The target was the protein with UniProt accession Q9LSS7.

Target sequence: MGNTSDDDKILSYEDVVLRRSDLDILNGPIFLNDRVIEFYLSFLSTVHSSTTISLIPPSIAFWISNCPDTEYLKDFMKPLNLRDKDLLILPVNDNSNVEVAEGGLHWSLLVYYKEANTFVHHDSYMGVNRWSAKQLFKAVSPFVSNGDASYKECTDTPQQKNGYDCGVFLLATARVICEWFSSGGMKNRDELWFANVKETVPDLVNHLREEILALIKKLMSESVSK

Starting antibody Fv: VH: QVQLQESGPGLVKPSQTLSLTCSFSGFSLSTSGVGVGWIRQPSGKGLEWLAEIYWDDDKSYNPSLKSRLTISKDTSKNQVSLKITSVTAADTAVYFCARYPGSTFDYWGQGTLVTVSS VL: DIQMTQSTSSLSASVGDRVTITCRASQGISNYLSWYQQKPGKAVKLLIYAASSLQSGVPSRFSGSGSGTDYTLTISSLQQEDFATYFCQQSYSTPYTFGQGTKLEIK

Here is the predicted structure of the unmutated complex.
Amino acid sequence: MGNTSDDDKILSYEDVVLRRSDLDILNGPIFLNDRVIEFYLSFLSTVHSSTTISLIPPSIAFWISNCPDTEYLKDFMKPLNLRDKDLLILPVNDNSNVEVAEGGLHWSLLVYYKEANTFVHHDSYMGVNRWSAKQLFKAVSPFVSNGDASYKECTDTPQQKNGYDCGVFLLATARVICEWFSSGGMKNRDELWFANVKETVPDLVNHLREEILALIKKLMSESVSK
Amino acid sequence: QVQLQESGPGLVKPSQTLSLTCSFSGFSLSTSGVGVGWIRQPSGKGLEWLAEIYWDDDKSYNPSLKSRLTISKDTSKNQVSLKITSVTAADTAVYFCARYPGSTFDYWGQGTLVTVSS
Amino acid sequence: DIQMTQSTSSLSASVGDRVTITCRASQGISNYLSWYQQKPGKAVKLLIYAASSLQSGVPSRFSGSGSGTDYTLTISSLQQEDFATYFCQQSYSTPYTFGQGTKLEIK
């Protein structure tokens, strides 16, 4: 296949358009891109179709963190209706240069749980996204909690074994947390989903690329029959 | 408080199997995300990664040596073992074990010298 | 395999000097780079992880920088205890590989 076939659209899913090169990303030992991450977050949103869960796309989370104008941020945030959400899933990227659209090298996850009024940061690479996660927390907190939510680093977050699977850890952690929430949620304020993440994510990340690839192929087949 | 200590035979004859043990304290391999790896250094030379084993018994080996290496753990004893078969003079080195909590070797043992000689 | 190259095998410097040690990867490693200090008769010590993050208990005169393929360890004001051999190491993909080392000697 030439370079033009690598750019070919293979699937439209919700607001995400996947291309053939996105399949190559899943097959290789390379970083997941924004499109694969957004696709799978959109899929989780469909599976956990609750009006109280919001899984925020990477581009939206990035914009929220980097909006320089408080009044413009208020107008942007209004239609998201985040105050009515019980669970927010927010991807974090370490892009520190607002003038570069694709500058970040590391993905992690920030989660808001309304019942505990707490933001929790999960970072599979020794907490290197802590600053970026705190920026996102500060930007979002006024719109969910009047600015009084707690922030927590989860030091028991499973750690990646290679340099390219941070996006896979992000998606696996998001999935486990969504499953935890859909199964009834909080039993103990100090434990939340932490045991579930610790027990499940390490095994899940070994298979998740294959699962996402199989899911995309299944959806492509269903799209052709429509 | 995290400490690792290597033990080995000191001297091994060519063609035999080299067995090394890493005993550690201040952490456990029952903890999610933690592994222990082996690194060696021939005299006056650089460091070479050999193998590692994780809390979930997942293992990784240097491909150039994989056919000769076996790594294992005994979680109840806080020990990790490495075996190297069919040793030659090229296997003469100081052998280190080190803790690997995900992306770096944050604590190392003092090293143990192994000499392969007839 | 990803080759890590430290172009300088030894440096001579005096106490108080600013010292820079460089490391080059044969491909991009996305800041999955560590710096280690080795002294004779002592355990190897982690200094820097994730290219620029300082390990707990390491003096602030040590710093790391770089991205992509090119990385640097800097000691801002050299102390007597800093004379050692310094290794870089990539953790981007197996096999994990080390630079050959840069020995820092007293002038």

All structures and outcomes described here were computed rather than measured, so they are plausible but untested predictions.

Trial 1 combined H:E52H with L:N31Y (H: and L: mark the binder's heavy and light chains, each numbered sequentially; unprefixed residues are the target's). The starting design had no reliable placement on the target, so neither old residue had assignable contacts. The changes left the binder's predicted hold as poor as it was. The variant also failed to settle, and the starting design remained the incumbent, the best design so far.

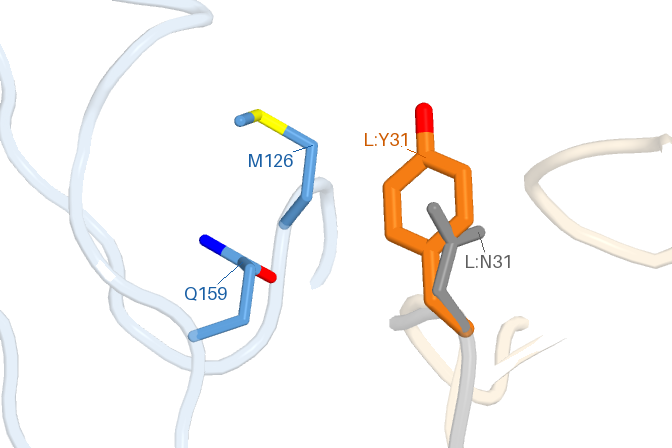
L:N31Y is shown with target Met126 and Gln159, with the old side chain gray, the new one orange and target residues blue. The close-ups each come from a single predicted structure, whose polar contacts are dashed; some don't hold up in repeat predictions, and the text doesn't count them.

Trial 2 paired H:E52H with L:S30R, again replacing residues with no known partners. The pair likely left complex formation unaffected. No dependable pose emerged to interpret, and neither change was kept.

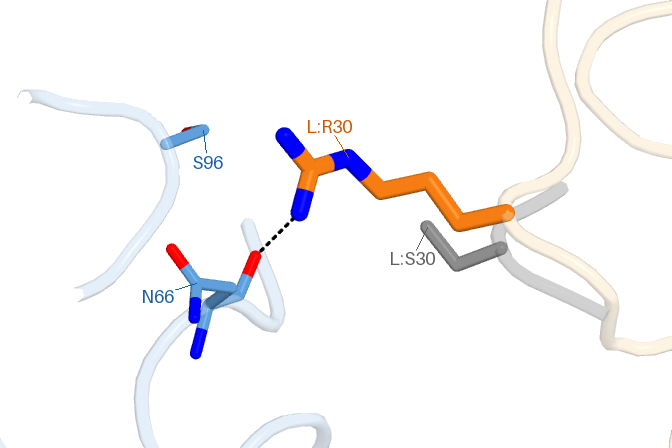
L:S30R is shown with target Asn66 and Ser96.

Trial 3 applied H:G33S, L:S30T and L:A50Y to three small residues of the still unplaced binder. The predicted interaction benefited greatly, and this variant became the incumbent. H:Ser33 hydrogen-bonded to Asp156, L:Thr30 rested against Phe31, and L:Tyr50 hydrogen-bonded to Asp94 while lying against Tyr125 and Val128. A hydroxyl facing a carboxylate and a ring covering nonpolar surface plausibly anchored both chains, though no single change could be credited.

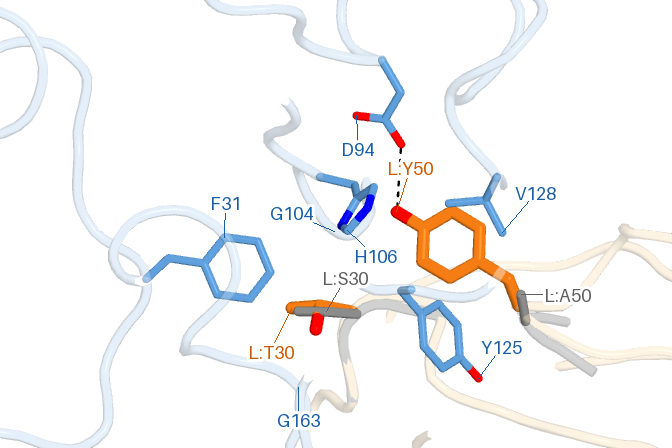
L:A50Y and L:S30T are shown with target residues including Phe31, Asp94, Tyr125 and Val128.

Trial 4 made H:S33G, H:E52H and L:T30Y. H:Ser33 had bonded to Asp156, H:Glu52 had no consistent partner, and L:Thr30 had leaned on Phe31. The changes left the modelled hold far looser than the incumbent's and were discarded. The binder lost its defined pose, perhaps partly because glycine lacks the hydroxyl that met Asp156, although either new ring could also have interfered.

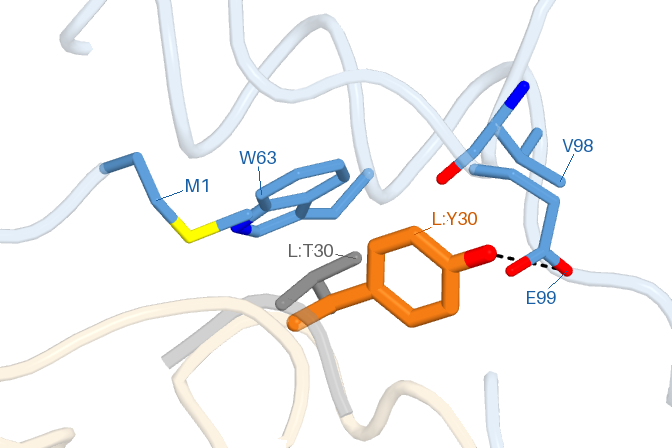
L:T30Y is shown with target Met1, Trp63, Val98 and Glu99.

Trial 5 took H:S33G and H:E52H with L:T30S, altering the same contacts with Asp156 and Phe31. This set likely disfavored complex formation strongly and was dropped. The pose dissolved even with a small residue at L:30, so tyrosine's bulk there was not needed for failure. Suspicion fell on the shared heavy-chain changes or the loss of threonine.

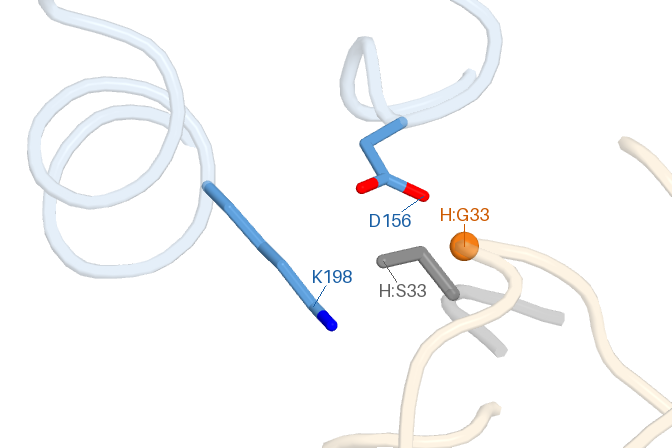
H:S33G is shown with target Asp156 and Lys198.

Trial 6 introduced H:G102F, L:Y50N and L:S91N. H:Gly102 had grazed Tyr125, Met126, Gln159 and Gln160; L:Tyr50 had engaged Asp94, Tyr125 and Val128; and L:Ser91 had brushed Tyr125, Asn162 and Gly163. The computed interaction suffered badly, and the incumbent stood. No trustworthy pose remained. All the changes bordered Tyr125, where phenylalanine may have crowded a tight space while asparagine gave up aromatic packing.

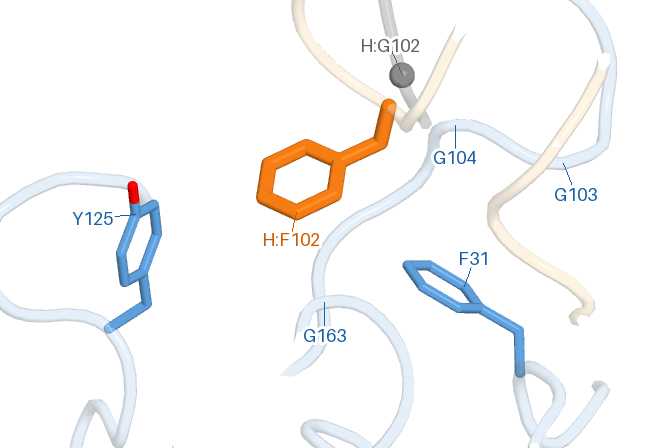
H:G102F is shown with target Phe31, Gly103, Gly104, Tyr125 and Gly163.

Trial 7 placed H:P101I and H:G102I in the third heavy-chain binding loop, where the proline had sat against Met126 and the glycine had skimmed it and its neighbors. The pair left the predicted hold far looser and was rejected. The binder could no longer be placed reliably. Proline restricts a backbone and glycine permits unusual turns, so two branched side chains may have distorted the loop or simply not fitted.

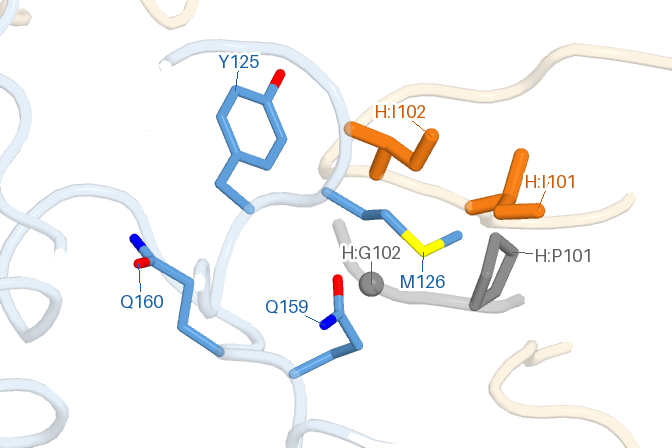
H:P101I and H:G102I are shown with target Tyr125, Met126, Gln159 and Gln160.

Trial 8 combined H:S33G, H:E52Y and L:T30S, replacing the serine bonded to Asp156, the unengaged glutamate and the threonine on Phe31. The set likely favored complex formation and gave the new incumbent. H:Tyr52 and H:Tyr100 now lay against Lys161, and H:Tyr54 bonded to the Gln159 backbone. The Asp156 bond disappeared, as did one from H:Thr104 to Tyr125, and L:Ser30 only brushed Leu105.

This variant differed from that of trial 5 solely at H:52, isolating tyrosine's advantage over histidine. Its larger, electron-rich ring probably suited the long, positively charged lysine better.

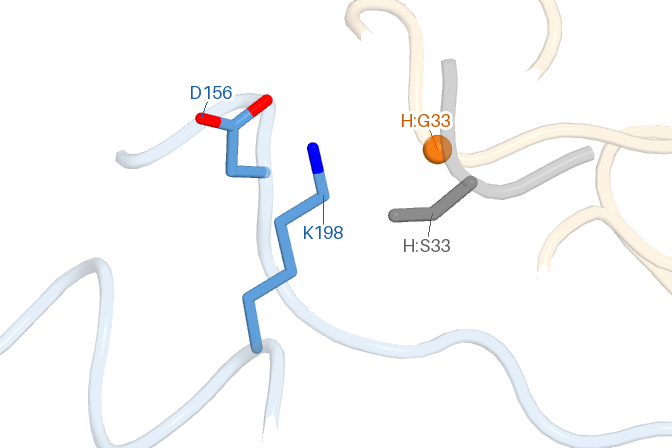
H:S33G is shown with target Asp156 and Lys198.

Trial 9 tested H:G102A, L:S53T and L:Q55E. The old contacts were all faint: H:Gly102 with Tyr125, Gln159 and Gln160, L:Ser53 with Val128, and L:Gln55 with Met126. The modelled interaction suffered severely, and nothing was carried forward. Without a settled pose, contacts could not identify the cause. A negative charge beside nonpolar Met126 was one possibility, but the changes were not separated.

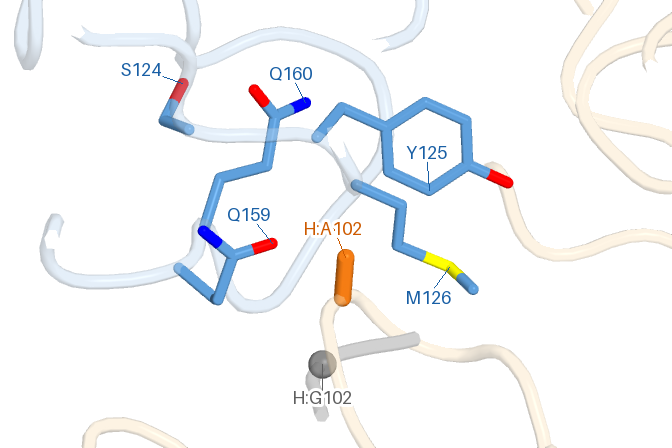
H:G102A is shown with target Ser124, Tyr125, Met126, Gln159 and Gln160.

Trial 10 made H:G33S, L:G28R and L:S30T. Neither glycine had a lasting contact, and L:Ser30 had just reached Leu105. The changes left the expected hold tighter, and all passed into the incumbent. H:Ser33 nestled against Asp156, with hydrogen bonds involving both backbone and side-chain atoms. L:Arg28 found no regular partner, and L:Thr30 lightly touched Leu105 and Gly163. Regaining Asp156 while keeping H:Tyr52 was the likeliest explanation, although serine was not tested alone.

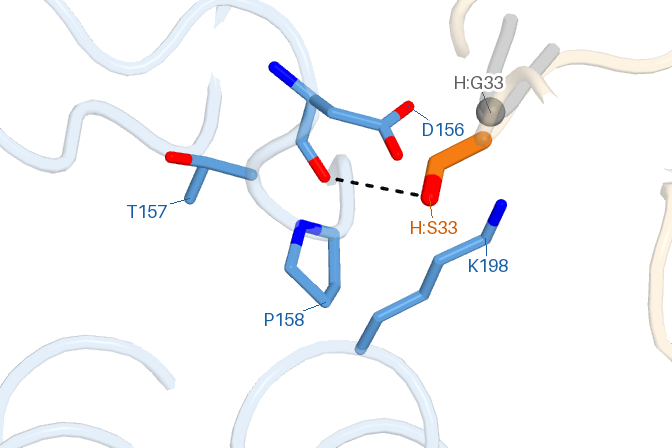
H:G33S is shown with target Asp156, Thr157, Pro158 and Lys198.

Trial 11 made the single change L:S93N, at a serine that had grazed Tyr164. It likely left complex formation about unaffected and was not adopted. The asparagine hydrogen-bonded to Tyr164 and pressed against it, and L:Thr30 settled onto Leu105, but H:Ser33 lost its packing on Asp156 and its bond to that residue's backbone. Gains on one side of the interface apparently offset losses on the other.

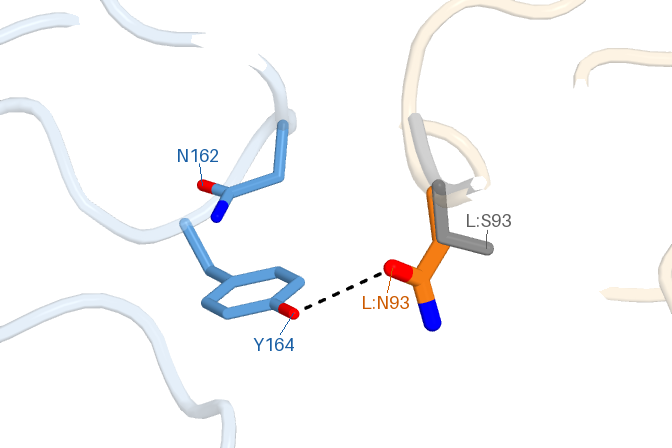
L:S93N is shown with target Asn162 and Tyr164.

Trial 12 paired L:A51T with L:T94E, at positions with no persistent target contact. The predicted interaction was essentially unaffected, so the incumbent stayed. L:Thr51 remained unengaged, and L:Glu94 only skimmed Lys161, without a salt bridge. Elsewhere H:Trp55 met Pro202 and L:Tyr50 bonded to the Gly104 backbone, while L:Asn31 lost its packing against Leu105 and H:Asp56 approached the similarly charged Asp203. These effects may have cancelled.

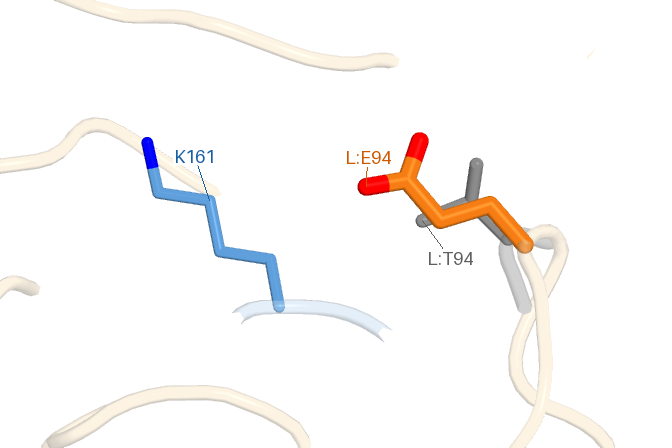
L:T94E is shown with target Lys161.

Trial 13 combined H:S32N with H:G102A. The serine had made glancing contact with Asp156 and Lys198, and the glycine with Tyr125, Gln159 and Gln160. The pair left the computed hold slightly tighter and was kept. H:Asn32 stayed marginal, whereas H:Ala102 fitted against Tyr125 and Met126. H:Ser103 exchanged packing on Tyr125 for a hydrogen bond to it, and the bonds from H:Ser103 and H:Tyr54 to the target's backbone were lost.

The added methyl group plausibly filled a small gap at some cost to nearby bonds. Its acceptance here also suggested that the light-chain changes had caused the trouble in trial 9, though the incumbent had changed in between.

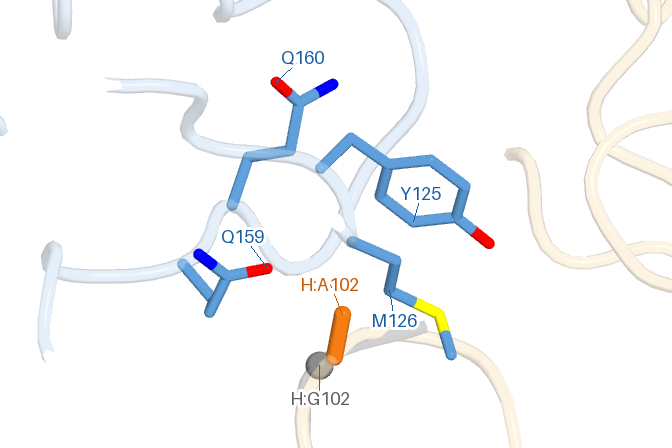
H:G102A is shown with target Tyr125, Met126, Gln159 and Gln160.

Trial 14 tested H:N32S, H:S33G and H:Y54F. H:Asn32 had brushed Asp156 and Lys198, H:Ser33 had bonded to Asp156, and H:Tyr54 had flanked Lys161. The set likely disfavored complex formation and was discarded. H:Phe54 preserved the lysine contact and L:Asn31 gained one with Leu105, but H:Ser32 and H:Gly33 had no steady partners. Losing the Asp156 bonds therefore seemed a likelier cause than losing tyrosine's hydroxyl.

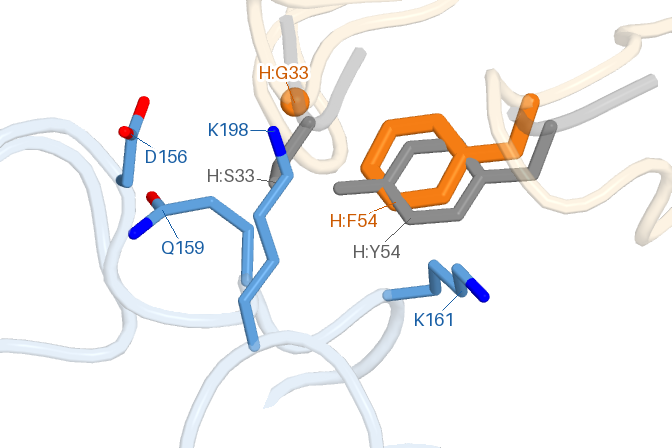
H:Y54F and H:S33G are shown with target Asp156, Gln159, Lys161 and Lys198.

Trial 15 joined H:N32S and H:S33G, at the same residues beside Asp156, with L:T94D, at a threonine lacking a regular contact. The predicted interaction suffered greatly, and the incumbent was retained. L:Asp94 found no partner, H:Ser32 grazed Pro158 and Lys198, and H:Gly33 grazed Gln159. Lys161 formed a salt bridge with H:Asp56 but parted from H:Tyr52 and H:Tyr100, while the hydrogen bond to Tyr125 passed from H:Ser103 to H:Thr104. The new charge pair apparently could not repay the loss of both the Asp156 bonds and much of the lysine's aromatic packing.

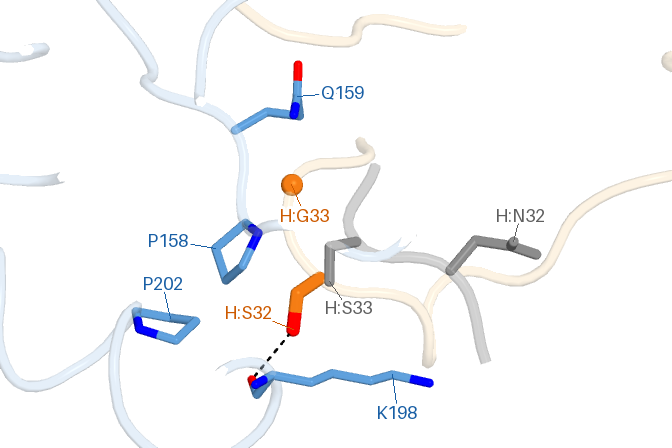
H:S33G and H:N32S are shown with target Pro158, Gln159, Lys198 and Pro202.

The best design overall came from trial 13. It carried H:S32N, H:G33S, H:E52Y, H:G102A, L:G28R, L:S30T and L:A50Y, had a confidently modelled interface, and was predicted to bind far better than the start.

Final design: VH: QVQLQESGPGLVKPSQTLSLTCSFSGFSLSTNSVGVGWIRQPSGKGLEWLAYIYWDDDKSYNPSLKSRLTISKDTSKNQVSLKITSVTAADTAVYFCARYPASTFDYWGQGTLVTVSS VL: DIQMTQSTSSLSASVGDRVTITCRASQRITNYLSWYQQKPGKAVKLLIYYASSLQSGVPSRFSGSGSGTDYTLTISSLQQEDFATYFCQQSYSTPYTFGQGTKLEIK

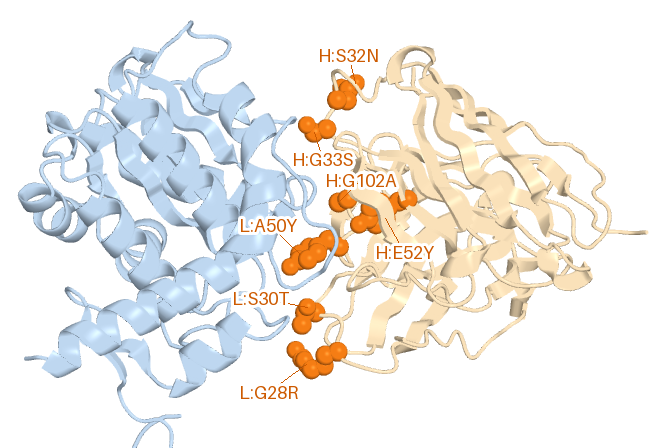
The whole final complex is shown with the target pale blue, the binder pale orange and the side chains that differ from the start as orange spheres.

The predictions favored a binder that surrounded target Lys161 with aromatic rings at H:52, H:54 and H:100, alongside a salt bridge from H:Asp58. Tyrosine over histidine at H:52 was the most cleanly isolated preference. They also favored a small hydrogen-bond donor, serine, at H:33 facing Asp156, with H:Trp55 against Lys198.

On the patch of Tyr125, Met126 and Val128, the favored residues were aromatic at L:32, L:49 and L:50 and compact at H:Pro101, H:Ala102 and H:Thr104, with H:Ser103 and L:Ser91 hydrogen-bonding to Tyr125. L:Tyr92 and L:Tyr96 added bonds to the backbones of Gly163 and Lys161, respectively. Many of these positions were never varied, so their support came from modelled contacts alone.

The predictions argued against bulky residues at H:102, replacing H:Pro101 or L:Tyr50, and placing an acid beside Met126, although each warning came from combined changes. Variants with an acid at L:94 brought no gain, and neither did new contacts that came with a weakening of the aromatic packing around Lys161.